Client: Which surface of the target does this nanobody cover?

Consultant: A strand of the zebrafish E3 ubiquitin ligase MYLIP-A, with neighbouring loops and helices. The binder's CDR3 pairs with that strand, backbone to backbone. All structures and binding changes here are predictions, not measurements.

Client: The target sequence is: MLCHVTRPDAVVMEIEVDAKANGEDCLNKVCRKLGIIEVDYFGLQFSGSKGENLWLNLRNRISQQMDNLTPCRLRLRVKFFVEPHLILQEQTRHLFFMHVKEDLHRGHLRMCSEQAQELSALLAQAEFGDYNQNTAKYWYTELCGSEPNQTTINSIIAKHKALEGLSQASVEYQALQLVSSLEHYGVEWHWARDAEAQRLAIGVGPEGIAICRDDFSLVNRISYPIIQIATQSGKSVYLTVTKESSDSVVLLFKLISNRAASGLYRAITETHAFYRCDT

The starting binder is: EVQLVESGGGVVQPGGSLRLSCAASGFTFSQQLLYWYRQAAGIERELIASITSGGSTNYVDSVKGRFTISRDNSENTMYLQMNSLRAEDTGLYYCTAEIRTWTFPEGTMYDYWGQGTLVTVSS

Structure prediction before any mutation:
């Protein structure tokens, strides 16, 4: 079967796998073609029929998970983020950088204006090289998604000039260091509702779970050590957690579909398993 | 404490009919998405039918129009009515519910299946 695997930079790879291949077979072929040994940080995503953003289960047959196989359309994404200094391969860091660049372009990264200007300068140096006054305004407009005001442009110019002569690999690493300091680095977001049908954004990350309102304001933070049990049942995910009083409480999250609930359940359990083993 | 028990399997001729039952306990049956799977010898389990808590059904193409899944929430029982049976329908039939549990910190996963009921279609 033919898979169209979109890289974080939007380049499409054509990957041929056996008709009975599991997700891991496809991911390994993708990583092999990219020269990636550190496969464990990555996964393949696809879209559900209700617009869900779903991770391909690597242990299950691709044909049993997807609605359309002609061609099978997948996205290579970083699934588990780690501190940049833990990444061994420059090529792996490059893929992390490309993922972060896409997230910035889509407005998925929250940062202050100073950090956004610094990141924009690093991205410009990585993609276009040293500051060039004839073309730089076009670069910053493209990176920001809209034309910045002159004060913002002047700040980015100053930061970009300070990066003169730095290699692409060097500035990509600095970009990852900057992004790794952000509040929600490595957090995967899931839309849900509580028992009272209030809309929530559930952030699953290396340290635990953030429960946020729909504006991403924090309601509660749940570290993995206080979670006793996670259960998926239909469209619902239940977490049994230990309160400060040592009592247990059950939290309910209701999602738009069974696949979405499975996605949140897997995000919690797989993230816990990954970072527990990594520490 | 979650239990699922299949029954109603047996030997039947091609073109015959059979009704399977799945008795459930230890969970809120009326709120669950329920499934029938089958397993032929030497083959992986195959999802064949599902029914939502609201009664909406879905079938794999090979059984559409021949099999009917239903539920009786007052009896905590799911059924599979199998008509126009074929030799390729021979196998072990399992019921399950969409319930998965993960325990921390060890990371042990549990899911819940019945023992299966054997259906043999032979001439």

Numbering runs sequentially along each chain, without an antibody scheme. Each mutant is built on and compared with the template, the best design so far.

Binder R100, in CDR3, hydrogen-bonds to target Q232 and S262 and rests against Y265. Does R100I make the binder less sticky?

Consultant: Yes, it is predicted to be less sticky, so the template stays. No reliable pose emerges, but isoleucine presumably lacks the reach and polar tip that suit this site.

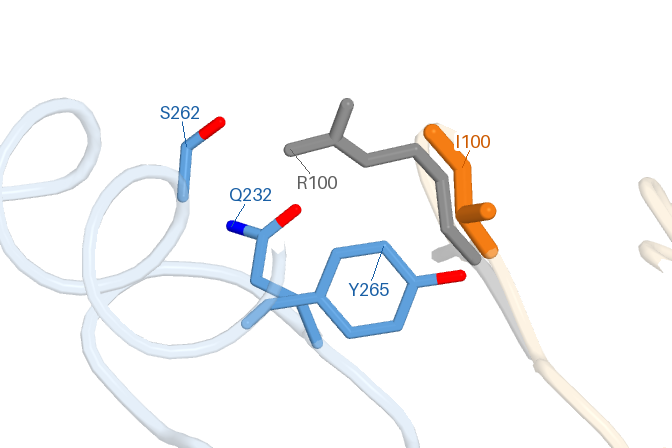
R100I, with the old side chain gray, the new one orange, and target Q232, S262 and Y265 blue. Only one of the repeated predictions is pictured each time, with dashes for its possible hydrogen bonds; the text goes by what most predictions agree on, which may be fewer bonds.

Client: The backbone of CDR3's P105 hydrogen-bonds to target R276. Is the P105Q mutant stronger or weaker?

Consultant: Neither; predicted binding is about level, and proline stays. The bond persists, probably because it needs no particular side chain. Nearby binder residues add packing on target I229 and Y224, without evident benefit.

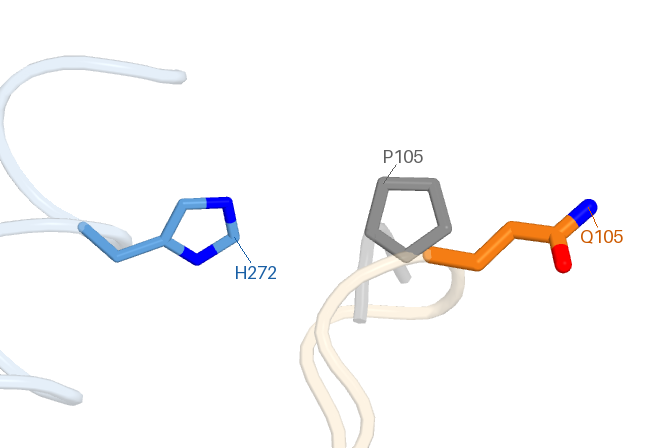
P105Q beside target H272.

Client: Binder Q31, in CDR1, has no lasting target contact. Is Q31D harmful or helpful?

Consultant: Helpful, the predictions say, and it joins the template. Aspartate forms a salt bridge with target K254, so the gain likely comes from pairing opposite charges.

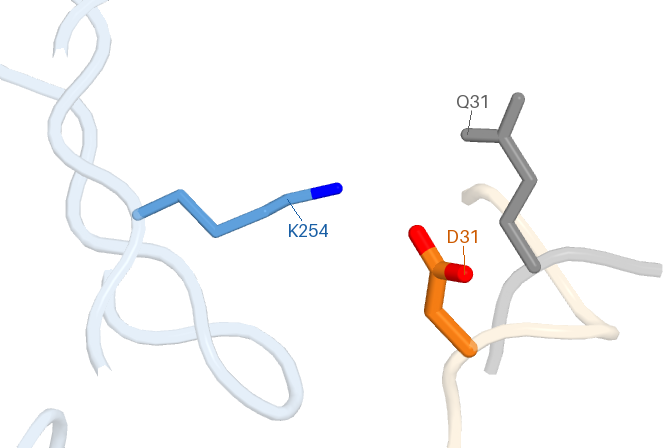
Q31D beside target K254.

Client: Its CDR1 neighbour Q32 hydrogen-bonds to target S233. With Q32H, does the binder become less sticky?

Consultant: No, about equally sticky as modelled, so glutamine stays. Histidine keeps that bond, adds one to the backbone of target G234 and lies against both residues. The extra contacts bring no clear advantage.

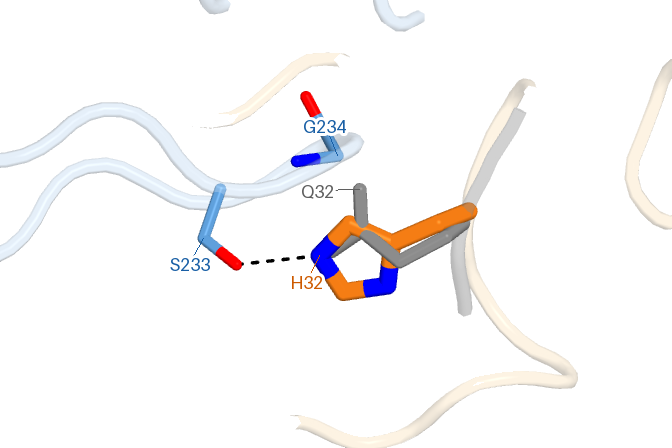
Q32H with target S233 and G234.

Client: Is Q32D, replacing the same partner of S233, stronger or weaker than the template?

Consultant: Weaker, by prediction. Aspartate bonds to target S233 and the G234 backbone, and CDR1 gains some packing. However, binder E98 loses its backbone bond with G234, and binder I99 its contact with S233. A charge here may unsettle the adjacent CDR3.

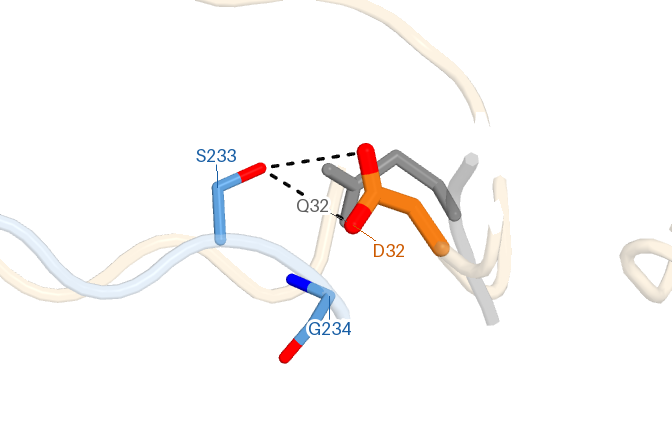
Q32D with target S233 and G234.

Client: In the template, CDR3's E98 still has that backbone bond with target G234. Is E98H harmful or helpful?

Consultant: Harmful, according to the predictions. Histidine only grazes target Q232, and binder T101 loses its bond to target T231, though other contacts appear. The lost charge or the bulky ring could be responsible.

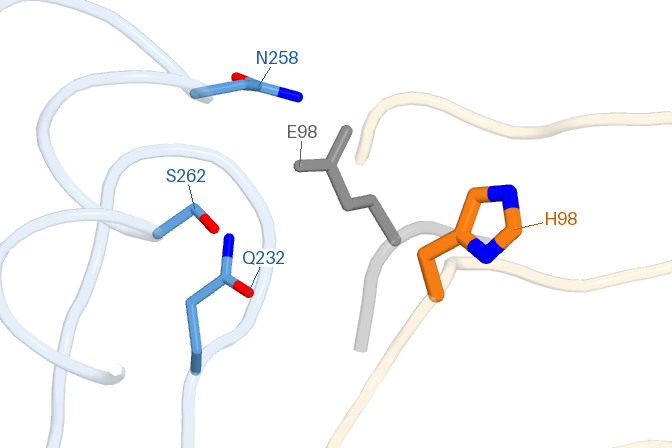
E98H with target Q232, N258 and S262.

Client: Back at binder Q32, bonded to target S233, does Q32N reduce stickiness?

Consultant: No, the mutant is predicted to be stickier and becomes the template. Asparagine bonds to S233 and the G234 backbone. So do histidine and aspartate, so those bonds alone cannot explain it. A short, neutral amide may simply fit best.

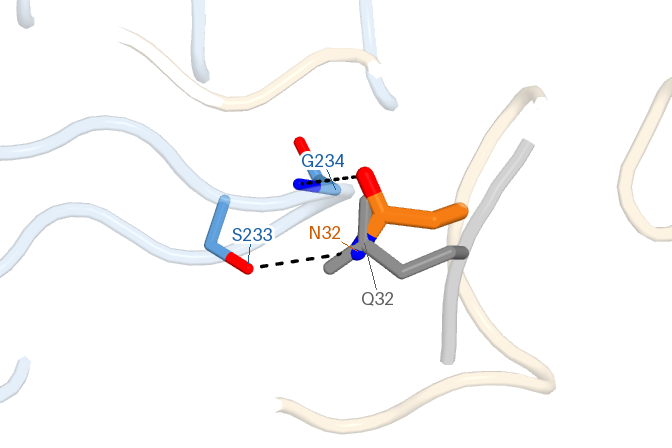
Q32N with target S233 and G234.

Client: Binder E98 hydrogen-bonds to target N258 in this template. Is E98N stronger or weaker?

Consultant: Its computed binding is weaker. Asparagine keeps the N258 bond and pairs with the backbone of target G234, so the contacts don't explain the drop. Losing the negative charge might.

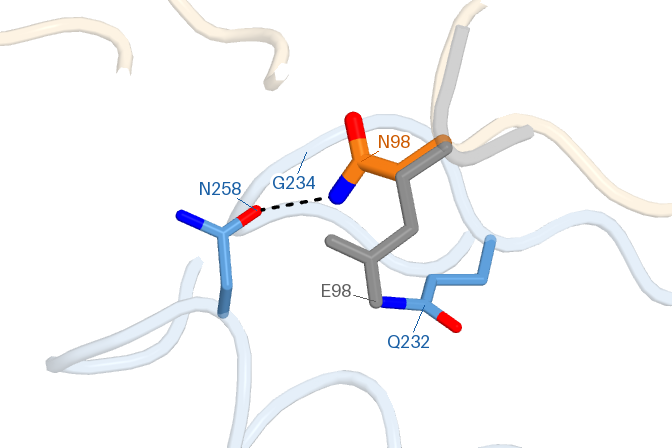
E98N with target Q232, G234 and N258.

Client: Binder R100 pairs with the backbone of target Q232 and leans on Y265. Is R100S harmful or helpful?

Consultant: Very harmful to predicted binding. Serine retains both contacts, leaving the large loss unexplained by them. Taken with isoleucine, it suggests that arginine's length or positive charge matters.

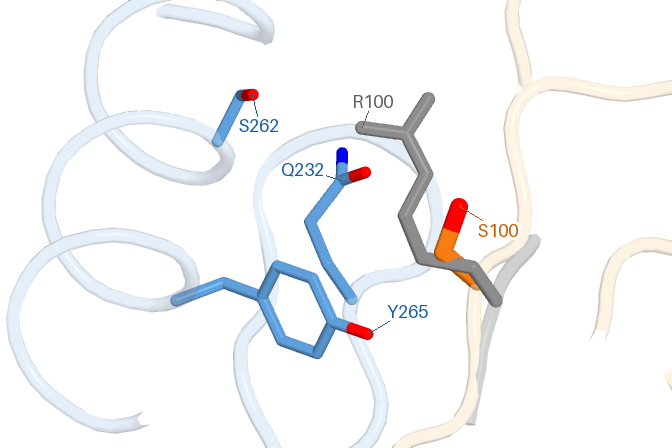
R100S with target Q232, S262 and Y265.

Client: E98S replaces the binder glutamate bonded to target N258. Is that mutant less sticky?

Consultant: Yes, far less, by prediction. Its placement is too uncertain to read contacts from. Serine, like asparagine, lacks the negative charge, and may also be too short to reach a partner.

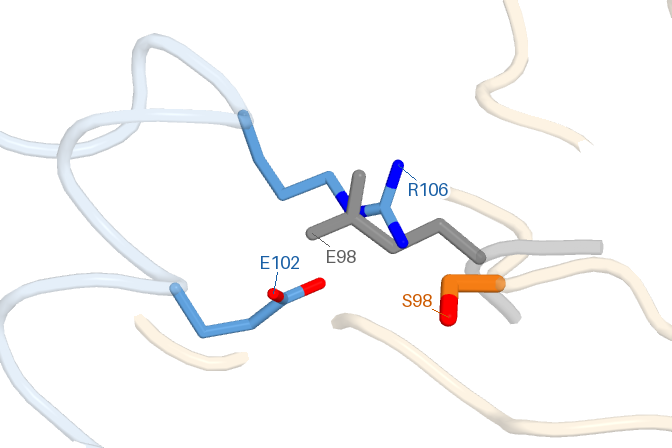
E98S, with the old binder laid onto the new pose and target E102 and R106 drawn.

Client: And E98D, at that same contact with N258: stronger or weaker?

Consultant: Stronger, as modelled, and it is carried forward. Aspartate bonds to N258 and pairs with the G234 backbone. Binder D31 gains a backbone bond to N258, while binder N32 loses its bond to G234. Asparagine at 98 makes the same contacts as aspartate yet fares worse, which points to charge, apparently best placed on a shorter side chain.

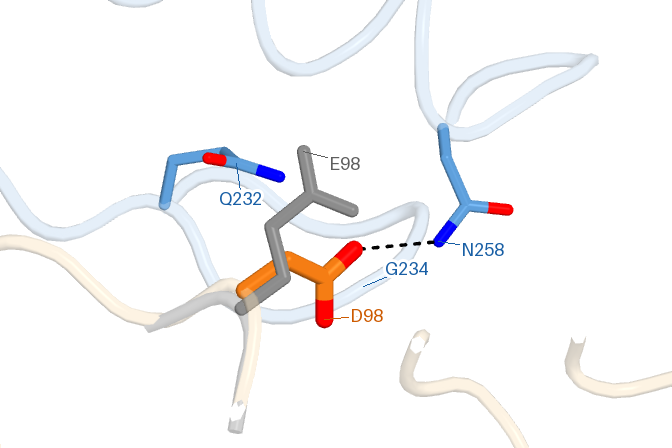
E98D with target Q232, G234 and N258.

Client: CDR3's T101 hydrogen-bonds to T231 on the target strand. Is T101F harmful or helpful?

Consultant: It is predicted to be severely harmful. No dependable pose emerges. Phenylalanine removes the hydroxyl, and its ring may crowd the paired strands.

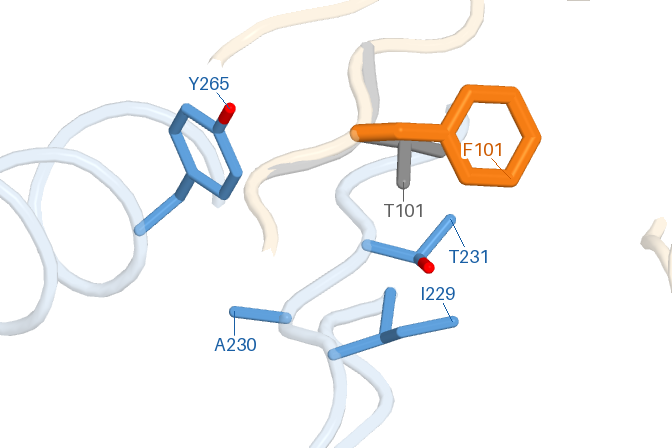
T101F with target I229, A230, T231 and Y265.

Client: Binder W102, also in CDR3, pairs with the backbone of target A230 and sits against helix residues Y265 and T269. Does W102Y make the binder less sticky?

Consultant: No, expected stickiness is much the same, and tryptophan stays. Tyrosine preserves those contacts and adds hydrogen bonds to target H272 and the T269 backbone. Either aromatic ring seems able to cover this patch.

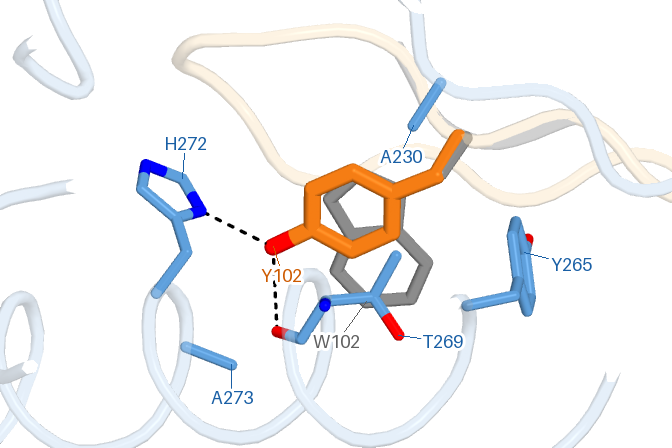
W102Y with target A230, Y265, T269 and H272.

Client: CDR3's I99 rests on target S233. Is I99Y stronger or weaker than the template?

Consultant: Neither; the predictions put it about on par, so isoleucine stays. Tyrosine also reaches target T231, and binder D31 gains contacts with target K235, but binder T101 loses its T231 bond. Gains and losses may cancel.

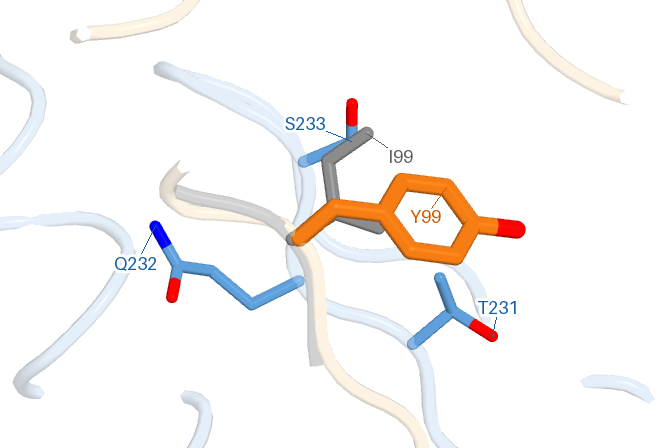
I99Y with target T231, Q232 and S233.

Client: Which design ranks best overall?

Consultant: The one carrying the mutations Q31D, Q32N and E98D. Its predicted binding is far better than the start's, with a confidently modelled interface.

Its sequence is: EVQLVESGGGVVQPGGSLRLSCAASGFTFSDNLLYWYRQAAGIERELIASITSGGSTNYVDSVKGRFTISRDNSENTMYLQMNSLRAEDTGLYYCTADIRTWTFPEGTMYDYWGQGTLVTVSS

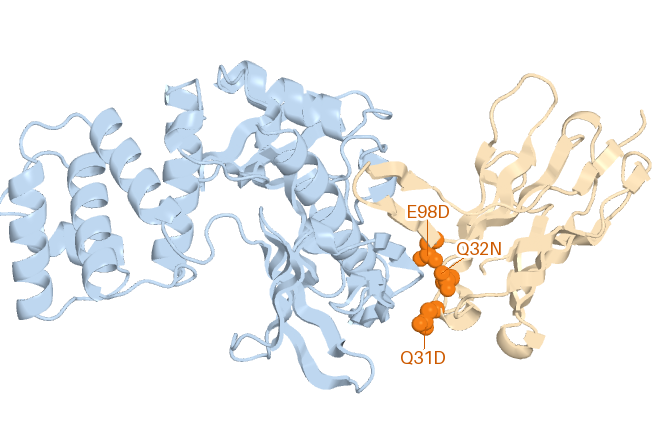
The whole final complex, target pale blue and binder pale orange, with the side chains changed by Q31D, Q32N and E98D as orange spheres.

Client: So what does this target want from a binder?

Consultant: The predictions favor a CDR3 that follows the target strand, with binder D98, R100, W102 and F104 making backbone bonds to target G234, Q232, A230 and Q228, respectively. F104 also packs broadly there, though no mutant tests it.

For binder side chains, they favor an acid at 31 facing target K254, a short neutral amide at 32, a short acid at 98, arginine at 100, threonine at 101, and tryptophan or tyrosine at 102. Tyrosine at 99 and glutamine at 105 are tolerated. They disfavor aspartate at 32, removing the charge at 98 or 100, and a bulky ring at 101.